# Side-chain replacements in a minibinder against a YCII-related domain-containing protein

The target was a YCII-related domain-containing protein from *Actinacidiphila bryophytorum*.

Target sequence: MYLVHVHLRHREGALLPIQAPSWIVDAARQADSVEHVVVHRPASATPVLGVYLLADRLEDAEQRAADLCRHVLYARPELSGWGVTDAQVPLLRFGLDG

Starting binder sequence: SKYLYAFADEDFYKAAEEGNADEVFAILKAEYGGENMSVSIVELNGTEYYDILAYDEEDGTYTSFIFEKQ

All structures and outcomes described here were computational predictions, not experimental measurements.

## E17D and L44Y

At first assessment, E17D with L44Y appeared to hurt predicted binding. In the binder's first strand, L44 had packed against target Y52, whereas the tyrosine lay against target M1 and the pose shifted. The helical E17 had only grazed target F94, and aspartate made no stable contact. Losing the hydrophobic contact with Y52 may have mattered, but the replacements were not tested separately. Neither was retained.

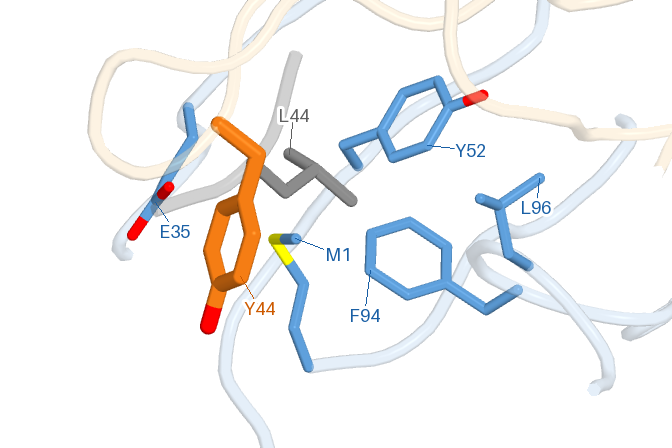
L44Y beside target M1, E35, Y52, F94 and L96, with the old side chain in gray, the new one in orange and target residues in blue. The close-ups each come from a single predicted structure, whose polar contacts are dashed; the description keeps to bonds found in a majority of the models.

## S64T

S64T was predicted to be neutral for binding. Serine, in the binder's third strand, had hydrogen-bonded to target H5 and rested against P90. In a shifted pose, threonine kept P90, lost H5 and reached target L92. Added nonpolar contact may have offset the missing hydrogen bond. The parent sequence stood.

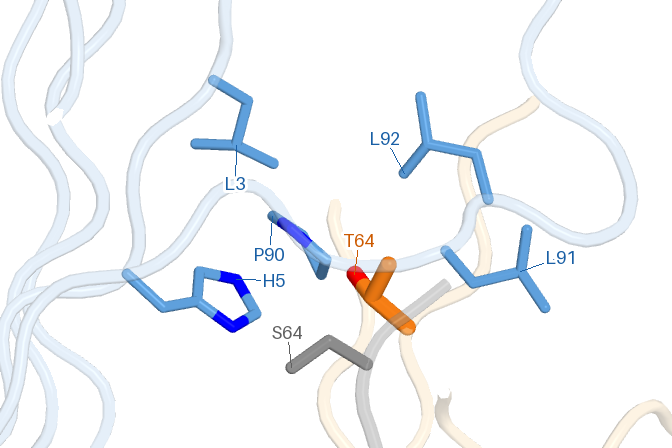
S64T with target L3, H5, P90, L91 and L92.

## S40H

With S40H, the modelled complex seemed far more tightly bound. Serine in the binder's first strand had contacted only target V38. Histidine packed against both V38 and V39 and hydrogen-bonded to the V39 backbone, suggesting that a longer polar side chain could reach the edge of this target strand. The pose also shifted, bringing binder Y3 onto target H5 and P90, while binder D51 lost its bond to H5. This mutant became the parent sequence.

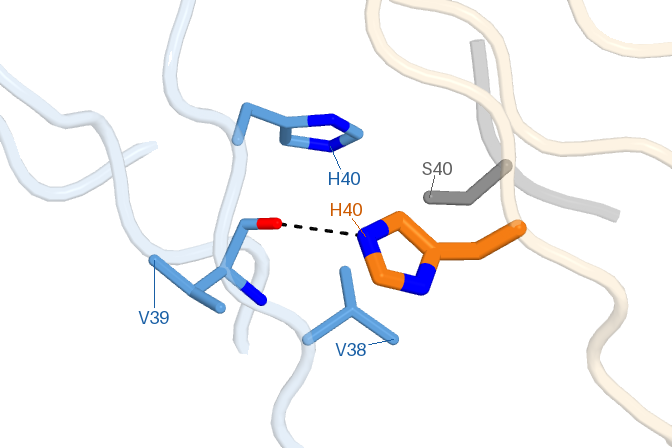
S40H with target V38, V39 and H40.

## E43W and L44E

The predicted effect of E43W with L44E was much weaker binding. In the parent's first strand, the E43 backbone had hydrogen-bonded to target H36, and L44 had packed against target Y52. The mutant could not be placed reliably on the target, so its contacts were unknown. Exchanging a hydrophobic contact for a charge could have been costly, as could the bulky tryptophan. Both replacements were discarded.

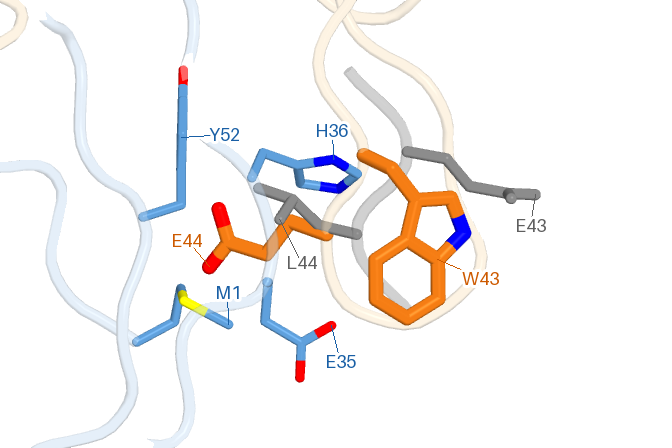
E43W and L44E laid onto the parent's pose, with target M1, E35, H36 and Y52.

## Y13A and L53R

Y13A with L53R appeared to harm predicted binding severely. The binder's helical Y13 had lain against target G95, and L53, in its second strand, against target H40 and V48. No dependable binding arrangement emerged for the mutant. Alanine removed an aromatic surface, while arginine put a long, charged side chain at a packing position, and either might have been responsible. The parent sequence was kept.

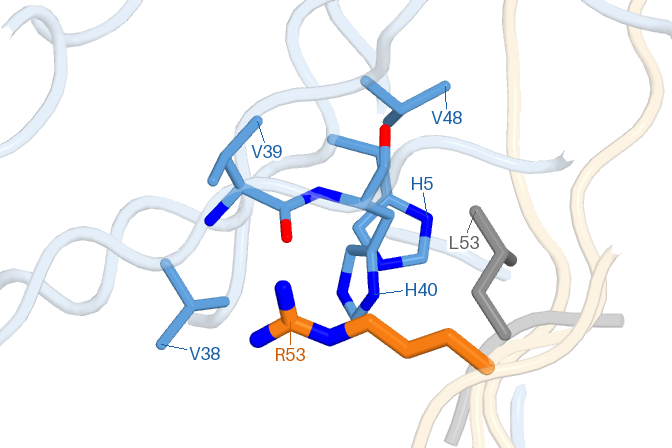
L53R laid onto the parent's pose, with target H5, V38, V39, H40 and V48.

## Y5H and A8D

Y5H with A8D was predicted to be favorable for binding. Both lay in the binder's N-terminal loop. Y5 had packed against target L91 and R93, and histidine kept only L91. Position 8 made no lasting contact as either alanine or aspartate. Binder L53 gained contact with target H5, but these small differences did not clearly explain the improvement. Both replacements were carried forward.

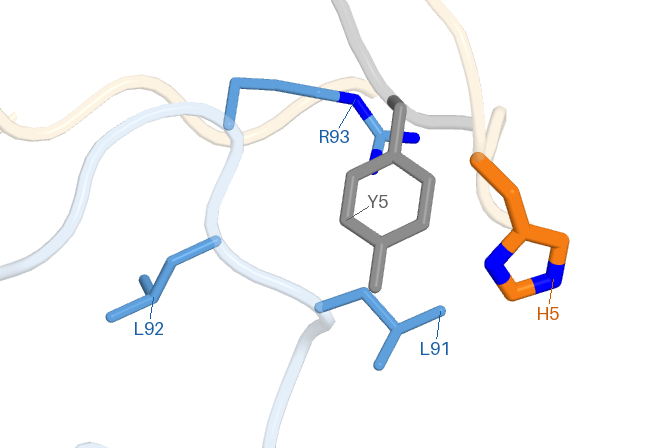
Y5H with target L91, L92 and R93.

## H5F and Y62F

With H5F and Y62F, the modelled complex seemed more loosely bound. Phenylalanine at binder position 5 kept target L91 and regained R93. In the third strand, F62 packed against target H7, A45 and V48 just as tyrosine had. Although local packing survived, binder S1 lost its contacts with target H7 and D86. Both replacements removed hydrogen-bonding groups, but the cost could not be assigned to either, and neither was kept.

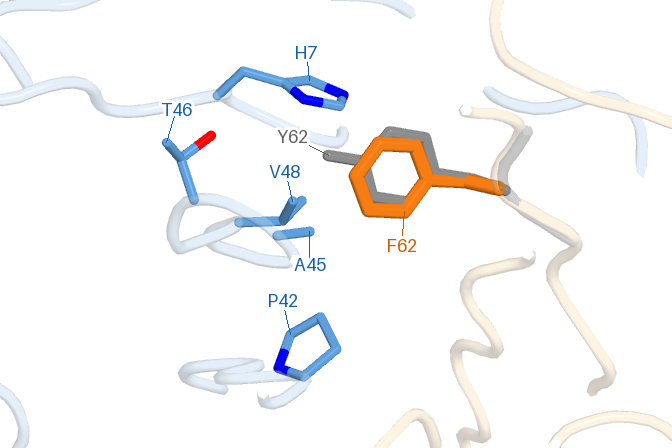
Y62F with target H7, P42, A45, T46 and V48.

## S64L

The expected effect of S64L was that binding became neither stronger nor weaker. In this parent, binder S64 touched only target P90, and leucine extended the packing to target H5 and L92. Meanwhile, binder S1 lost its hydrogen bond to target D86, and binder D51 lost its bond to target H40 and its packing against Y52. The gains and losses may have cancelled, and the parent sequence was unchanged.

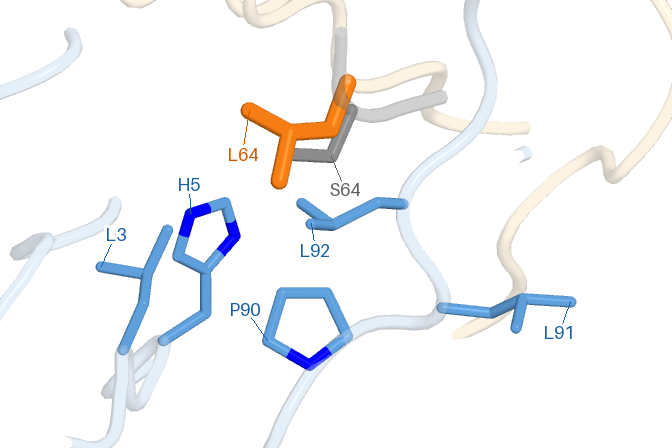
S64L with target L3, H5, P90, L91 and L92.

## T63A

T63A appeared to hurt predicted binding. Neither side chain at this position in the binder's third strand made persistent contact with the target, so the effect was presumably indirect. The binder's Y13 and E17 gained contacts with target L92 and F94, respectively, but its S1 came away from target H7 and D86. The mutant was set aside.

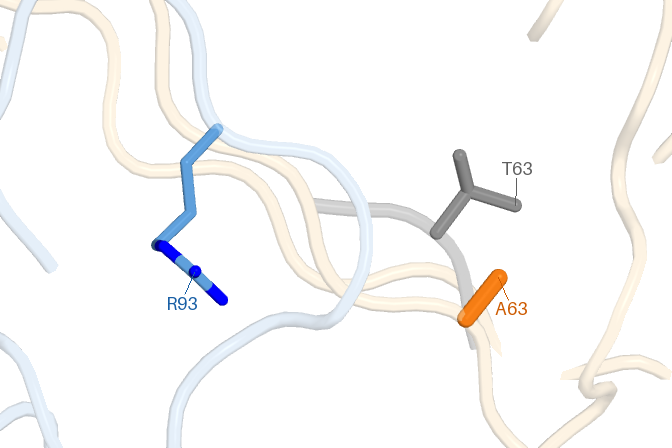
T63A with target R93.

## S38Y and E57Y

S38Y with E57Y was predicted to be strongly unfavorable for binding. In the binder's first strand, S38 had packed against and hydrogen-bonded to target H40, and the loop residue E57 had done the same with target S44. The mutant had no credible docked position. Large rings might have disrupted either polar contact, and this pair alone could not show which. Neither replacement was adopted.

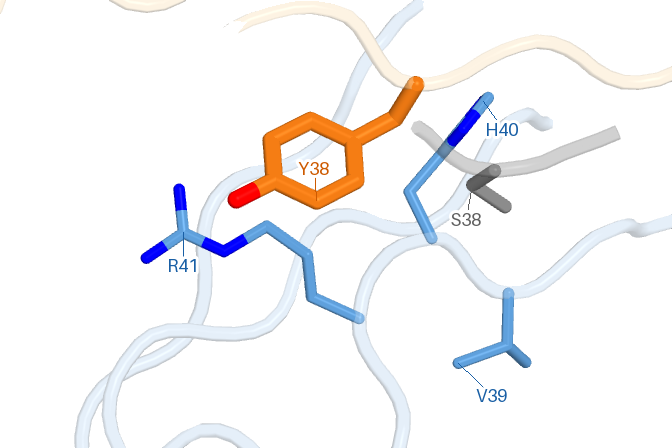
S38Y with target V39, H40 and R41.

## T47I

With T47I, the modelled complex seemed just as tightly bound. This position in the binder's second strand had no regular target partner before or after the replacement, so the added hydrophobic surface apparently had nothing on the target to cover. The parent sequence retained threonine.

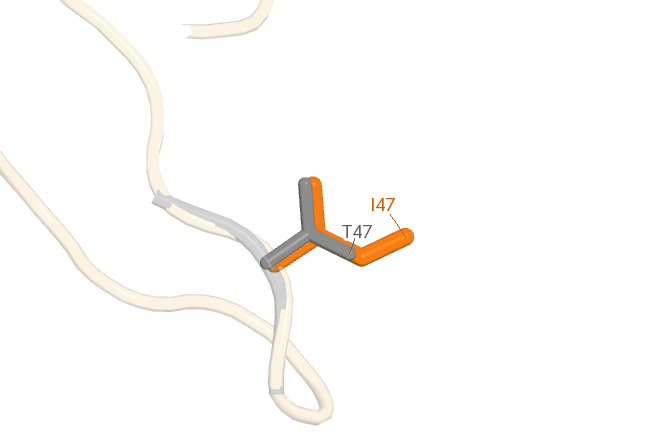
T47I, with no target residue close enough to be drawn.

## E57Y

The computed effect of E57Y alone was no real change in binding. Binder E57 had hydrogen-bonded to target S44, which the tyrosine merely brushed. Binder N36 also lost its bonds to the backbone of target A43 and S44. These loop contacts therefore seemed dispensable, pointing to S38Y as the probable source of the earlier double mutant's loss. Glutamate was kept.

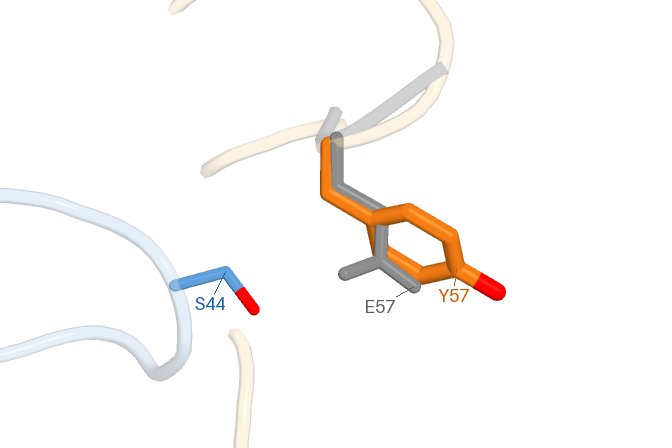
E57Y with target S44.

## L44H

L44H appeared to weaken predicted binding greatly. Binder L44 had packed against target Y52 and L96. Histidine left both, touching target M1 and hydrogen-bonding to target E35 instead. The pose shifted, and binder S1 lost target H7 and D86. The new polar bond apparently could not replace the hydrophobic packing, a reading consistent with the mutants carrying tyrosine or glutamate here. Leucine remained in the parent sequence.

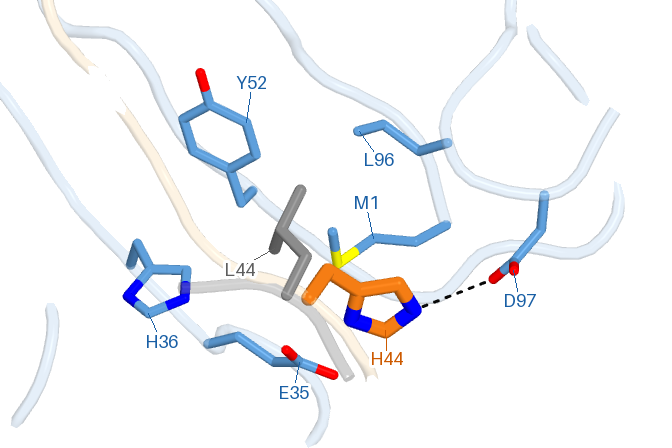
L44H with target M1, E35, H36, Y52, L96 and D97.

## A16P

A16P was predicted to be unfavorable for binding. Neither residue held a stable contact with the target, but proline lacks the backbone amide hydrogen that a helix needs and may have distorted the binder's helix. Binder S1 again lost target H7 and D86, although binder E35 gained contact with target A43 and binder Y62 bonded to the target T46 backbone. The replacement was dropped.

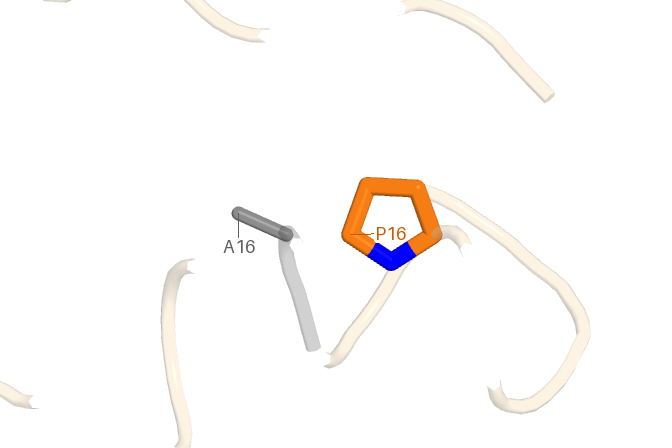
A16P with the parent binder laid onto the new pose, and no target residue close enough to be drawn.

## F12W and Y55L

With F12W and Y55L, the modelled complex seemed more loosely bound. In the binder's helix, tryptophan preserved the contact of F12 with target F94 and added R93. In its second strand, Y55 had covered target P42, S44 and A45, whereas leucine only skimmed R41. Binder S1 also lost its contacts. Removing the broad ring from this target loop was a plausible cause, though it was not tested alone. The parent sequence stood.

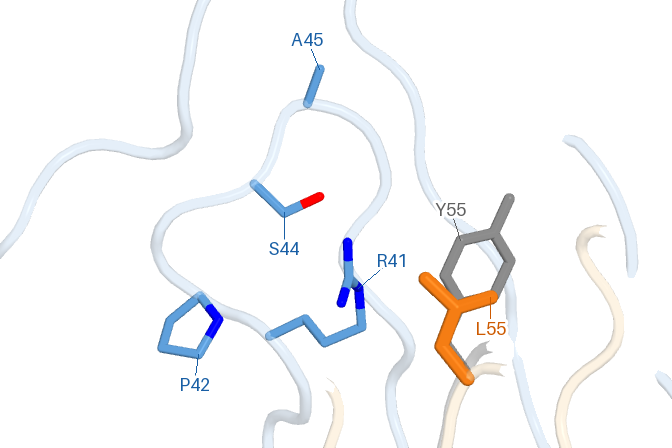
Y55L with target R41, P42, S44 and A45.

## T63A and S64L

The predicted effect of T63A together with S64L was stronger binding. Binder T63 had lacked a steady partner, and S64 had touched only target P90. Now A63 lightly touched target F94, while L64 packed against target H5, P90 and R93 and formed a backbone-to-backbone hydrogen bond with F94. Binder L4 and F7 also gained contact with F94, and binder F12 with target G95, although binder H5 lost target L91 and binder D51 lost its packing against target Y52.

Separately, T63A had been predicted to weaken binding and S64L to leave it unchanged, so the benefit belonged to the combination. Together they may have let the target's C-terminal segment settle differently along the binder's third strand. This mutant became the parent sequence.

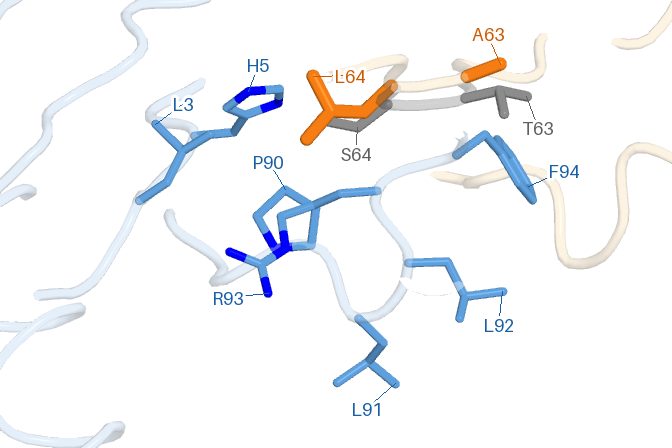
S64L and T63A with target L3, H5, P90, L91, L92, R93 and F94.

## S38L

S38L appeared to damage predicted binding severely. Binder S38 had packed against target H40 and hydrogen-bonded to it, and with leucine no reliable complex was obtained. Together with the mutant carrying S38Y, this suggested that the site required a small side chain, a well-placed hydroxyl, or both. Serine was retained.

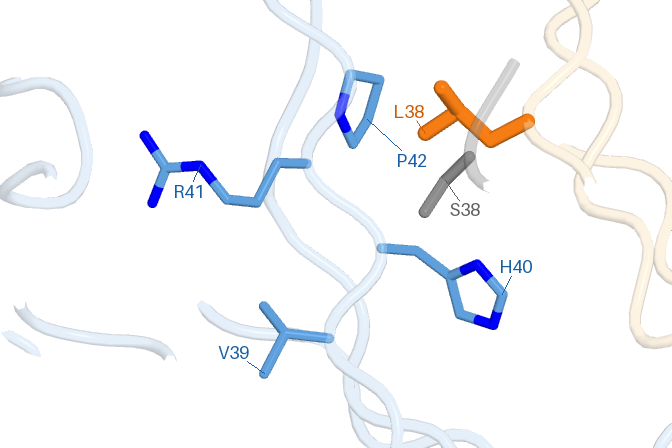
S38L with target V39, H40, R41 and P42.

## The resulting design

The best design carried Y5H, A8D, S40H, T63A and S64L. It was predicted to bind far better than the starting binder, and its interface was modelled with confidence.

Final binder sequence: SKYLHAFDDEDFYKAAEEGNADEVFAILKAEYGGENMSVHIVELNGTEYYDILAYDEEDGTYALFIFEKQ

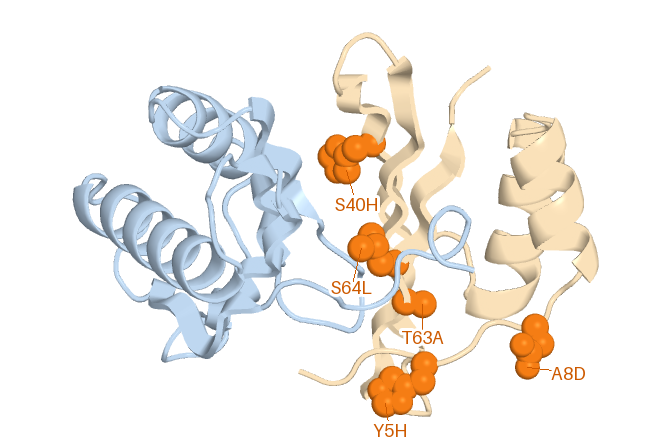
The whole final complex, with the target in pale blue, the binder in pale orange and the side chains that differed from the start as orange spheres.

## What the predictions favored

Along the target strand from H36 to H40, the predictions favored a small polar serine at binder position 38, facing target H40, and histidine at position 40, reaching the target V39 backbone. Nearby, they favored leucine at binder position 44 against target Y52.

The target's C-terminal segment was held by backbone hydrogen bonds from binder L64 and I66 and by nonpolar side chains around target F94, including binder L4, F7, F12 and F65. Leucine at position 64 improved predicted binding only alongside alanine at 63. Evidence from paired replacements more tentatively supported keeping binder L53 against target H40 and V48, Y55 over the target's P42 to A45 loop, and Y62 against target H7 and V48. Binder S1 and Y3 also engaged target H7, and loss of the S1 contacts accompanied several weaker predictions without being shown to cause them.

Binder positions 47 and 57 tolerated the replacements tried. The predictions argued against bulky side chains at position 38, polar or charged ones at 44, and proline at position 16 in the helix.